Client: What chemical problem does this site on bacterial tRNA-specific adenosine deaminase pose for a nanobody?

Consultant: It mixes exposed loop backbone, greasy side chains and acidic groups, so a binder has to cover hydrophobic surface without stranding polar atoms. The structures and binding effects here are a prediction model's presumably sensible guesses, and none is measured.

Client: These are the sequences, each numbered sequentially rather than by an antibody scheme.

Target: MNDNYYMRLAMKQAKAAAKEGEVPIGAVIVKNGKVIARAHNRRNASKNAVGHAEVLAIQRACKKTGDWRLSGCTLYVTLEPCVMCLGACYNARLPRVVFGAYDLSGEGCVQLAEQIGTTLNHHLELCGGVEEEACSDMLTEFFKQKRQK

Starting nanobody: QVQLQESGGGLVQAGGSLRLSCAASGRIDDNYVIGWFRQAPGKEREFVATINLRTGVPYYTDSVKGRFTISRDNAKNTVYLQMNSLKPDDTAVYYCAAIDAEIRYGRTAKAFDYWGQGTQVTVSS

Modelled complex:
């Protein structure tokens, strides 16, 4: 299985978020070729300021494995993680994070992750642009529909 | 509406430098992302660089990292693309583009709403 396959699974979660009126962001966590967690944004539905797809997916993966560490796991998320979610990924000891669309708002984590580099005790590989156009189109379409109201 | 005008294109030898400018007018403020795109003959318009006008956070396509620098002067509503170590493969029409920061996702031409007319950059060997 390749990164495009797993990102498309994350996109299915993003579509579920959109049906609930949430920003269409979805995530999956994969270990040994198996999806061990799926989540999507639920900030409004759960009245939870940190109800981001990434945090929810991490929580579910930790429960599934019985460990707070997500060694050997890859997180796939449809949008560039914010600084909070990057921190959650480091705390969970995720070795790899793959995202789809870039967040041009300046709230995305790419610049911060580059500055961190190797200064922390945990190395995190951050890869973006997987299914970039499809992930971006989903978000663009969602927000353009909301502006037409 | 937003109006964009590029300038600074021209002919330059490989290894040389050019600075492109994008002057923005109309209803533009620090809530916009400004980008540079380019289109070589027979190819689709491709992403080069963007900058968020509020935060100054830039993104670059891989082939220009370390050679191109995007910057802004918000007081003049102008965005610059400093292009160093130019290569023949950089030859293209360069376009300035803008998008309202409320729709800030994606670096593809499809995501951007406002476009300039373009400026030619030609890099000779």
């Amino acid at each position: 299985m390749n990164d495009n396959y797993y990102m498309r699974l994350a996109m299915k979660q993003a579509k579920a978020a959109a049906k609930e009126g949430e920003v269409p962001i979805g995530a999956v966590i994969v270990k040994n070729g198996k999806v061990i967690a799926r989540a999507h944004n639920r900030r409004n539905a759960s009245k939870n300021a940190v109800g981001h797809a990434e945090v929810l997916a991490i929580q579910r993966a930790c429960k599934k494995t019985g460990d707070w560490r997500l060694s050997g796991c890859t997180l796939y998320v449809t949008l560039e993680p914010c600084v909070m979610c990057l921190g959650a990924c480091y705390n969970a000891r995720l070795p790899r994070v793959v995202f789809g669309a870039y967040d041009l708002s300046g709230e995305g984590c790419v610049q911060l992750a580059e500055q961190i580099g190797t200064t922390l005790n945990h190395h995190l590989e951050l890869c973006g642009g997987v299914e970039e156009e499809a992930c971006s189109d989903m978000l663009t379409e969602f927000f353009k529909q909301k502006r037409q109201k | 509406q937003v109006q964009l005008q590029e300038s600074g294109g021209g002919l330059v030898q490989a290894g040389g430098s050019l600075r492109l400018s994008c002057a923005a007018s109309g209803r533009i403020d620090d809530n916009y992302v400004i980008g540079w795109f380019r289109q070589a003959p027979g190819k689709e318009r491709e992403f080069v660089a963007t900058i968020n006008l509020r935060t100054g956070v830039p993104y670059y396509t891989d082939s220009v990292k370390g050679r191109f620098t995007i910057s802004r002067d918000n007081a003049k509503n102008t965005v610059y693309l400093q292009m160093n170590s130019l290569k023949p493969d950089d030859t293209a029409v360069y376009y300035c583009a803008a998008i309202d920061a409320e729709i800030r996702y994606g670096r593809t031409a499809k995501a951007f709403d406002y476009w300039g007319q373009g400026t030619q950059v030609t890099v000779s060997s």

Every replacement is in the binder, and the best design so far is the parent. What about Y105F with G106F, in CDR3?

Consultant: Y105 lies against target L79, D103, L139 and F143, while G106 pairs backbones with target Y102. The pair is predicted to be neutral, so the parent stays. The pose shifts: F106 takes over the tyrosine's hydrophobic patch, and F105 moves to target L104 and S105. One ring apparently stands in for another.

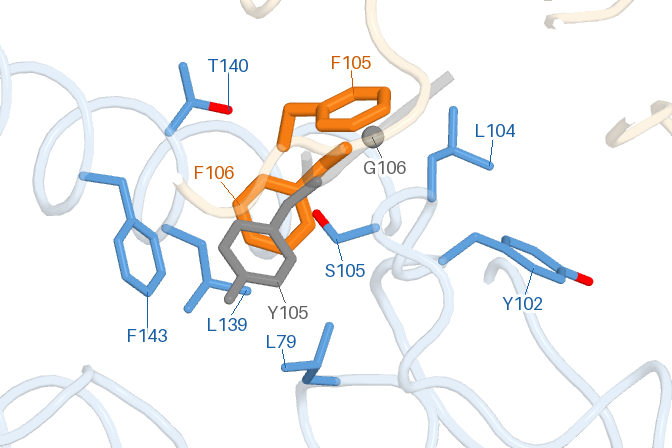
Y105F and G106F near target L79, L104, L139 and F143, with old side chains gray, new ones orange and target residues blue. Dashes in these pictures mark polar contacts in a single prediction; the text goes by what most predictions agree on, which may be fewer bonds.

Client: And P58A with G106S?

Consultant: P58, in CDR2, only grazes target Q111, and G106 has that backbone pairing. This variant is expected to be a stronger binder and becomes the parent. A58 hydrogen-bonds through its backbone to target Q111, while S106 brushes target L104 and S136. Removing proline frees a backbone NH, which may help, though neither replacement is tested alone.

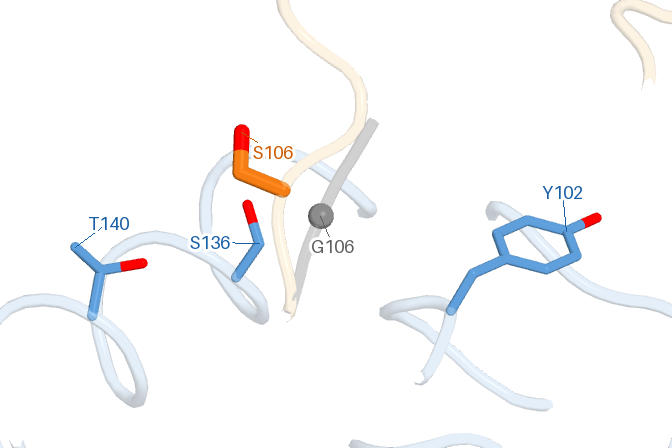
G106S with target Y102, S136 and T140.

Client: What happens with R104T and S106L?

Consultant: R104 pairs backbones with target L104 and S105, and S106 makes only light contact. The modelled interaction gets much weaker. T104 keeps the backbone bonds, and L106 settles against target S136 and T140. Leucine may suit those polar neighbours poorly, but the contacts do not explain so large a loss.

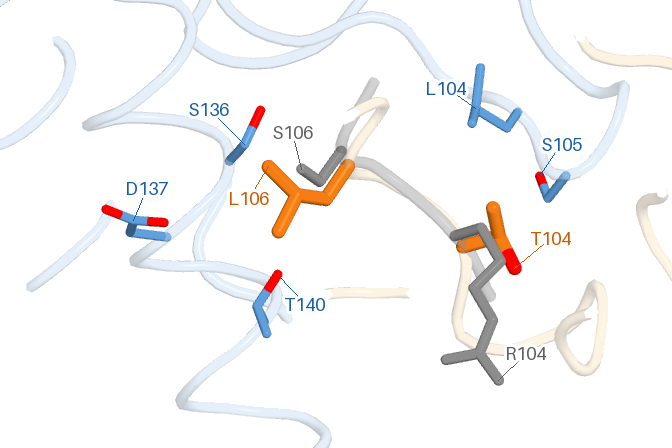
R104T and S106L with target L104, S105, S136 and T140.

Client: How about T55N with Y105H?

Consultant: T55, in CDR2, rests on target G106, and Y105 covers the hydrophobic patch. Together they are predicted to be deleterious. N55 scarcely reaches the glycine, and H105 moves to target L104 and S105. A smaller, more polar ring is probably a poorer match for the patch, though N55 may contribute.

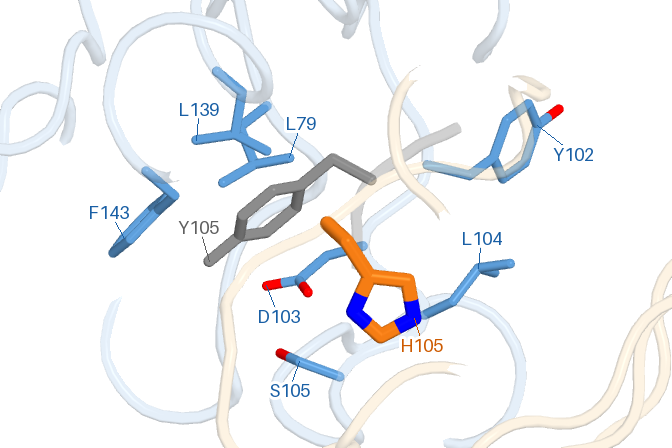
Y105H with target L79, L104, S105, L139 and F143.

Client: Suppose we combine A58K and A101D.

Consultant: Both alanines make backbone hydrogen bonds, A58 to target Q111 and A101, in CDR3, to target S105. A weaker binder is expected. K58 makes only glancing contact with Q111, and D101 has no lasting partner. Losing those bonds is a plausible cause, and neither new charge finds a salt bridge to compensate.

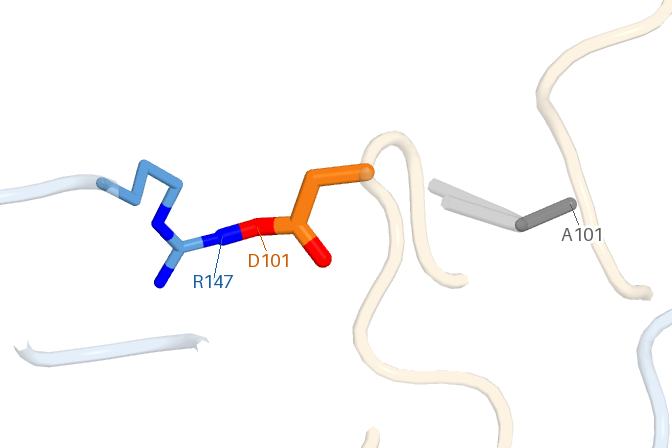
A101D with target R147, the old binder laid onto the new pose.

Client: What about T55D and Y59V?

Consultant: T55 touches target G106. Y59, in CDR2, hydrogen-bonds to target E80 and the D103 backbone, and lies against target Y102, L104 and V110. The pair is predicted to be strongly deleterious, and no reliable pose emerges. Valine has neither the reach nor the hydroxyl of tyrosine, a likely cost, although the added acid may also matter.

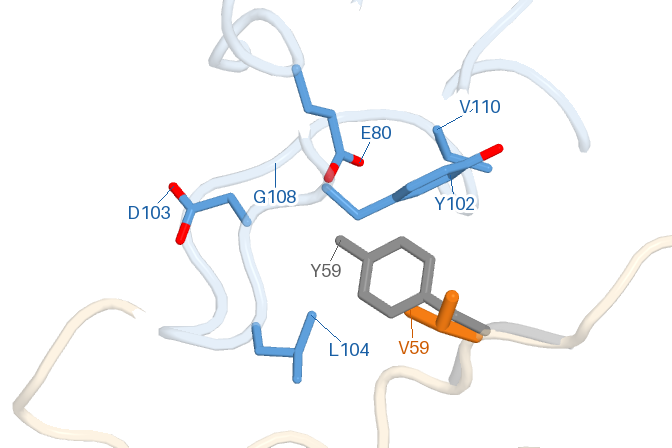
Y59V laid onto the earlier design's pose, with target E80, Y102, D103, L104 and V110.

Client: And T55A with R104D?

Consultant: T55 contacts target G106, and R104 runs along the backbone of target L104 and S105. Here the modelled interaction gets far weaker. A55 hardly meets the glycine, D104 moves to target T140 and F143, and Y105 loses target L139. Trading backbone pairing for a carboxylate beside a hydrophobic patch looks costly, though the two replacements cannot be separated.

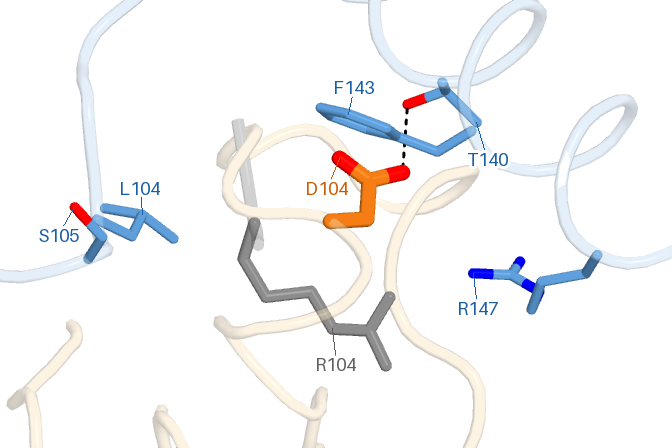
R104D with target L104, S105, T140 and F143.

Client: What do R104Y and Y105P do together?

Consultant: R104 supplies the backbone pairing and Y105 the patch contact. The predicted effect is neutral, leaving the parent in place. The positions exchange jobs: Y104 meets target V23, L79, L139 and F143, while P105 pairs with the target L104 backbone. This suggests that having a ring on the patch matters more than which position provides it.

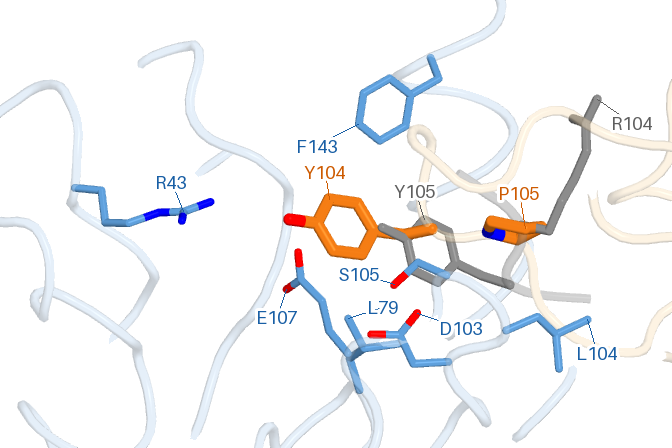
R104Y and Y105P with target L79, L104, S105 and F143.

Client: How do I99V and T108R fare?

Consultant: Neither CDR3 residue has a consistent target contact in the parent. The modelled interaction gets stronger, and both replacements are carried forward. V99 still makes no steady contact, but R108 forms salt bridges with target E133 and D137. A long cation suits this acidic helix face and is the likelier contributor, although it is not isolated.

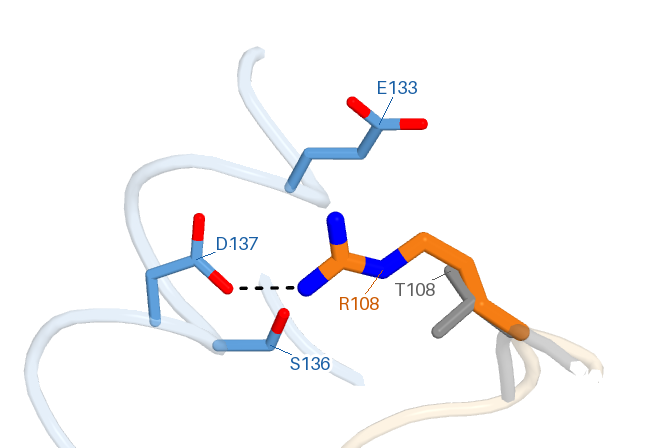
T108R with target E133, S136 and D137.

Client: What about Y105F alone?

Consultant: Y105 sits against target L79, D103, L139 and F143. Removing its hydroxyl is predicted to be neutral, so tyrosine stays. F105 keeps those neighbours and adds target S136, which suggests that the ring does the work.

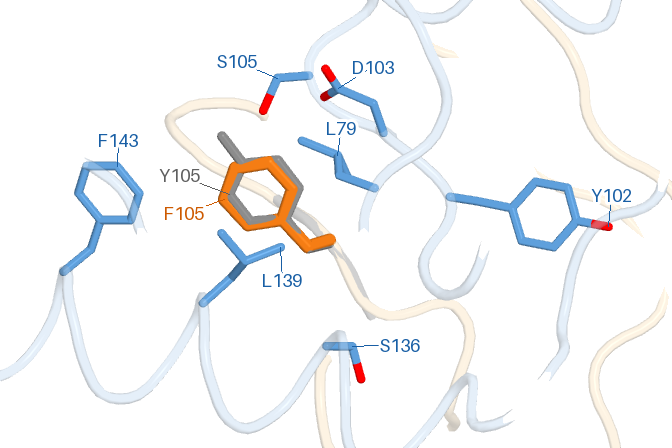
Y105F with target L79, D103, S136, L139 and F143.

Client: And S106A with R107Y?

Consultant: S106 touches the target lightly, while R107 lies along target Y102 and L104 and forms a salt bridge with target E132. This variant is expected to be a much weaker binder, and its pose is too uncertain to read. Tyrosine cannot replace arginine's charge, which may explain the loss, though A106 could share the blame.

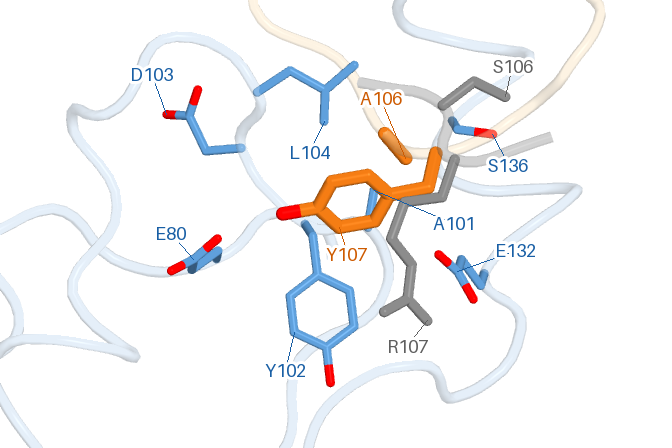
S106A and R107Y with target Y102, L104, E132 and S136.

Client: What does V33Y do in CDR1?

Consultant: V33 rests against target L104. The replacement is predicted to be highly deleterious. Y33 keeps that contact and hydrogen-bonds to the target S105 backbone, but binder N52 loses its bonds to the backbone of both residues, and T55 leaves target G106. The larger ring seems to crowd CDR2 away from the target loop.

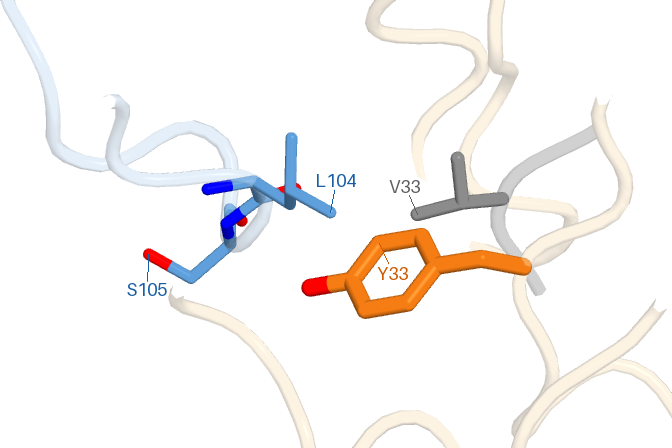
V33Y with target L104 and S105.

Client: And A101R?

Consultant: A101 hydrogen-bonds through its backbone to target S105. With arginine, the modelled interaction gets weaker. R101 finds no stable partner, and binder I103 and R104 also lose backbone bonds to that serine. A long side chain here probably disturbs how CDR3 fits the loop.

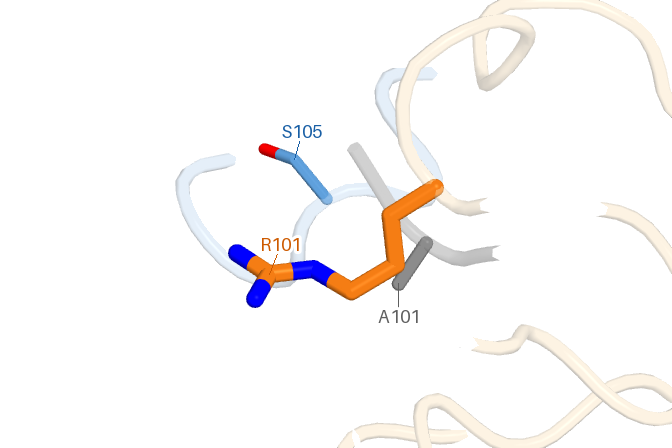
A101R with target S105.

Client: What about A101G with R108W?

Consultant: A101 has its bond to target S105, and R108 bridges target E133 and D137. A far weaker binder is expected. G101 keeps the bond, while W108 touches E133 without any salt bridge. Lost charge pairing is the visible explanation, though glycine might also loosen the loop.

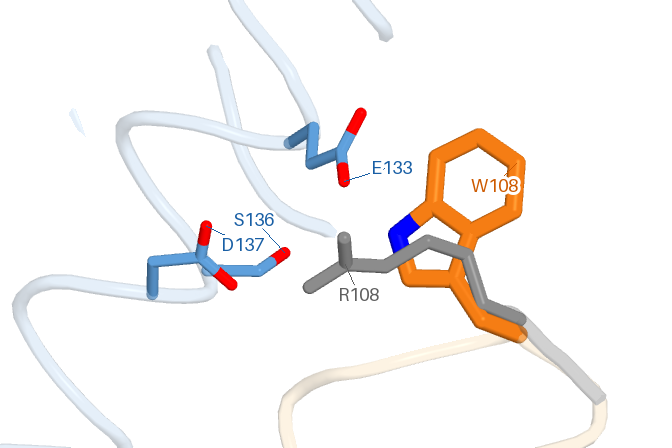
R108W with target E133, S136 and D137.

Client: How does T55Q with F112W turn out?

Consultant: T55 sits on target G106, and F112, in CDR3, just reaches target L104. The combination is predicted to be strongly deleterious. Both new side chains make only faint contact, and binder A58, A101 and I103 lose their backbone bonds to the target. The extra bulk may prevent the loops from seating closely.

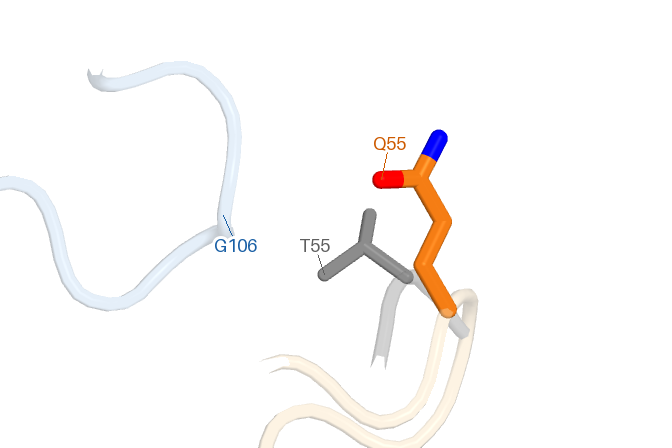
T55Q with target G106.

Client: And T50N with Y105K?

Consultant: T50, in CDR2, grazes target L104, and Y105 occupies the hydrophobic patch. The modelled interaction becomes much weaker. N50 remains marginal, K105 leaves the patch, and the backbone bonds from A58, A101 and I103 disappear. A flexible, charged side chain is probably a poor substitute for the ring, though N50 may play a part.

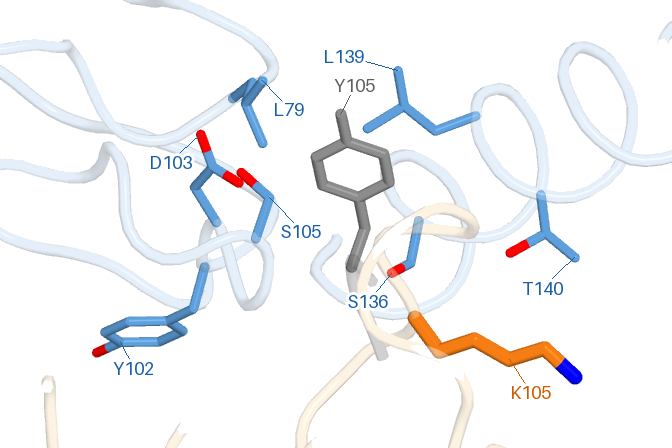
Y105K with target L79, Y102, S136, L139 and T140.

Client: What about I103N?

Consultant: I103, in CDR3, touches target F143 and hydrogen-bonds through its backbone to target S105. The replacement is predicted to be beneficial and is kept. N103 preserves both contacts, while Y59 loses touch with target V110 and R104 stops leaning on target L104. The contacts do not account for the gain.

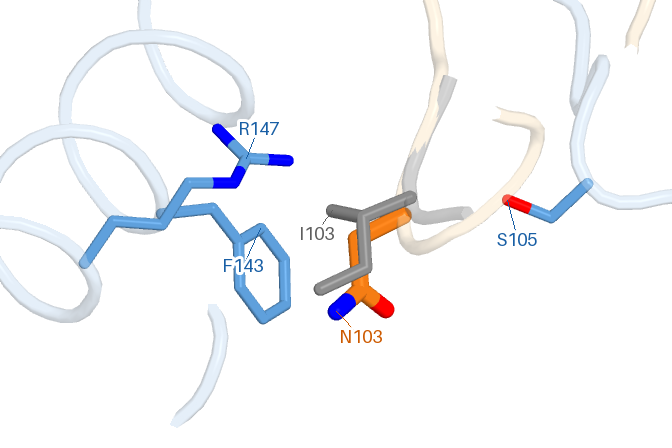
I103N with target S105, F143 and R147.

Client: Which design comes out best overall?

Consultant: The one carrying P58A, I99V, I103N, G106S and T108R. It is expected to be a much stronger binder than the start, and its interface is modelled with confidence.

Final nanobody: QVQLQESGGGLVQAGGSLRLSCAASGRIDDNYVIGWFRQAPGKEREFVATINLRTGVAYYTDSVKGRFTISRDNAKNTVYLQMNSLKPDDTAVYYCAAVDAENRYSRRAKAFDYWGQGTQVTVSS

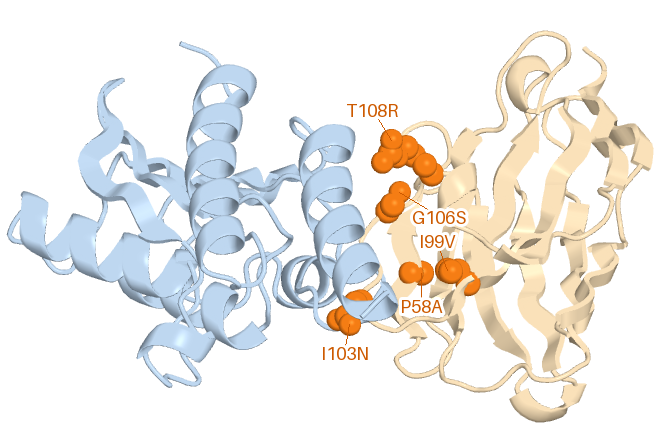
The whole final complex, with the target pale blue, the binder pale orange and side chains that differ from the start as orange spheres.

Client: So what does this target want from a binder?

Consultant: The predictions favor a close fit to the backbone of target L104 and S105, held by binder N52, A101, N103 and R104, with compact V33 beside it. They favor an aromatic ring on target L79, L139 and F143, where tyrosine and phenylalanine at binder position 105 do about equally well. Binder Y59 provides a ring and hydroxyl by target E80, and A58 offers its backbone to target Q111. The acidic helix appears to suit arginines, with R107 at target E132 and R108 at target E133 and D137.

They disfavor a large ring at binder position 33 and arginine at 101. With less certainty, since these come from paired replacements, they argue against polar or charged substitutes for the ring on the patch, losing Y59 or either helix-facing arginine, and replacing T55. An added contact seems worth little if it costs the hydrogen bonds to the target's loop.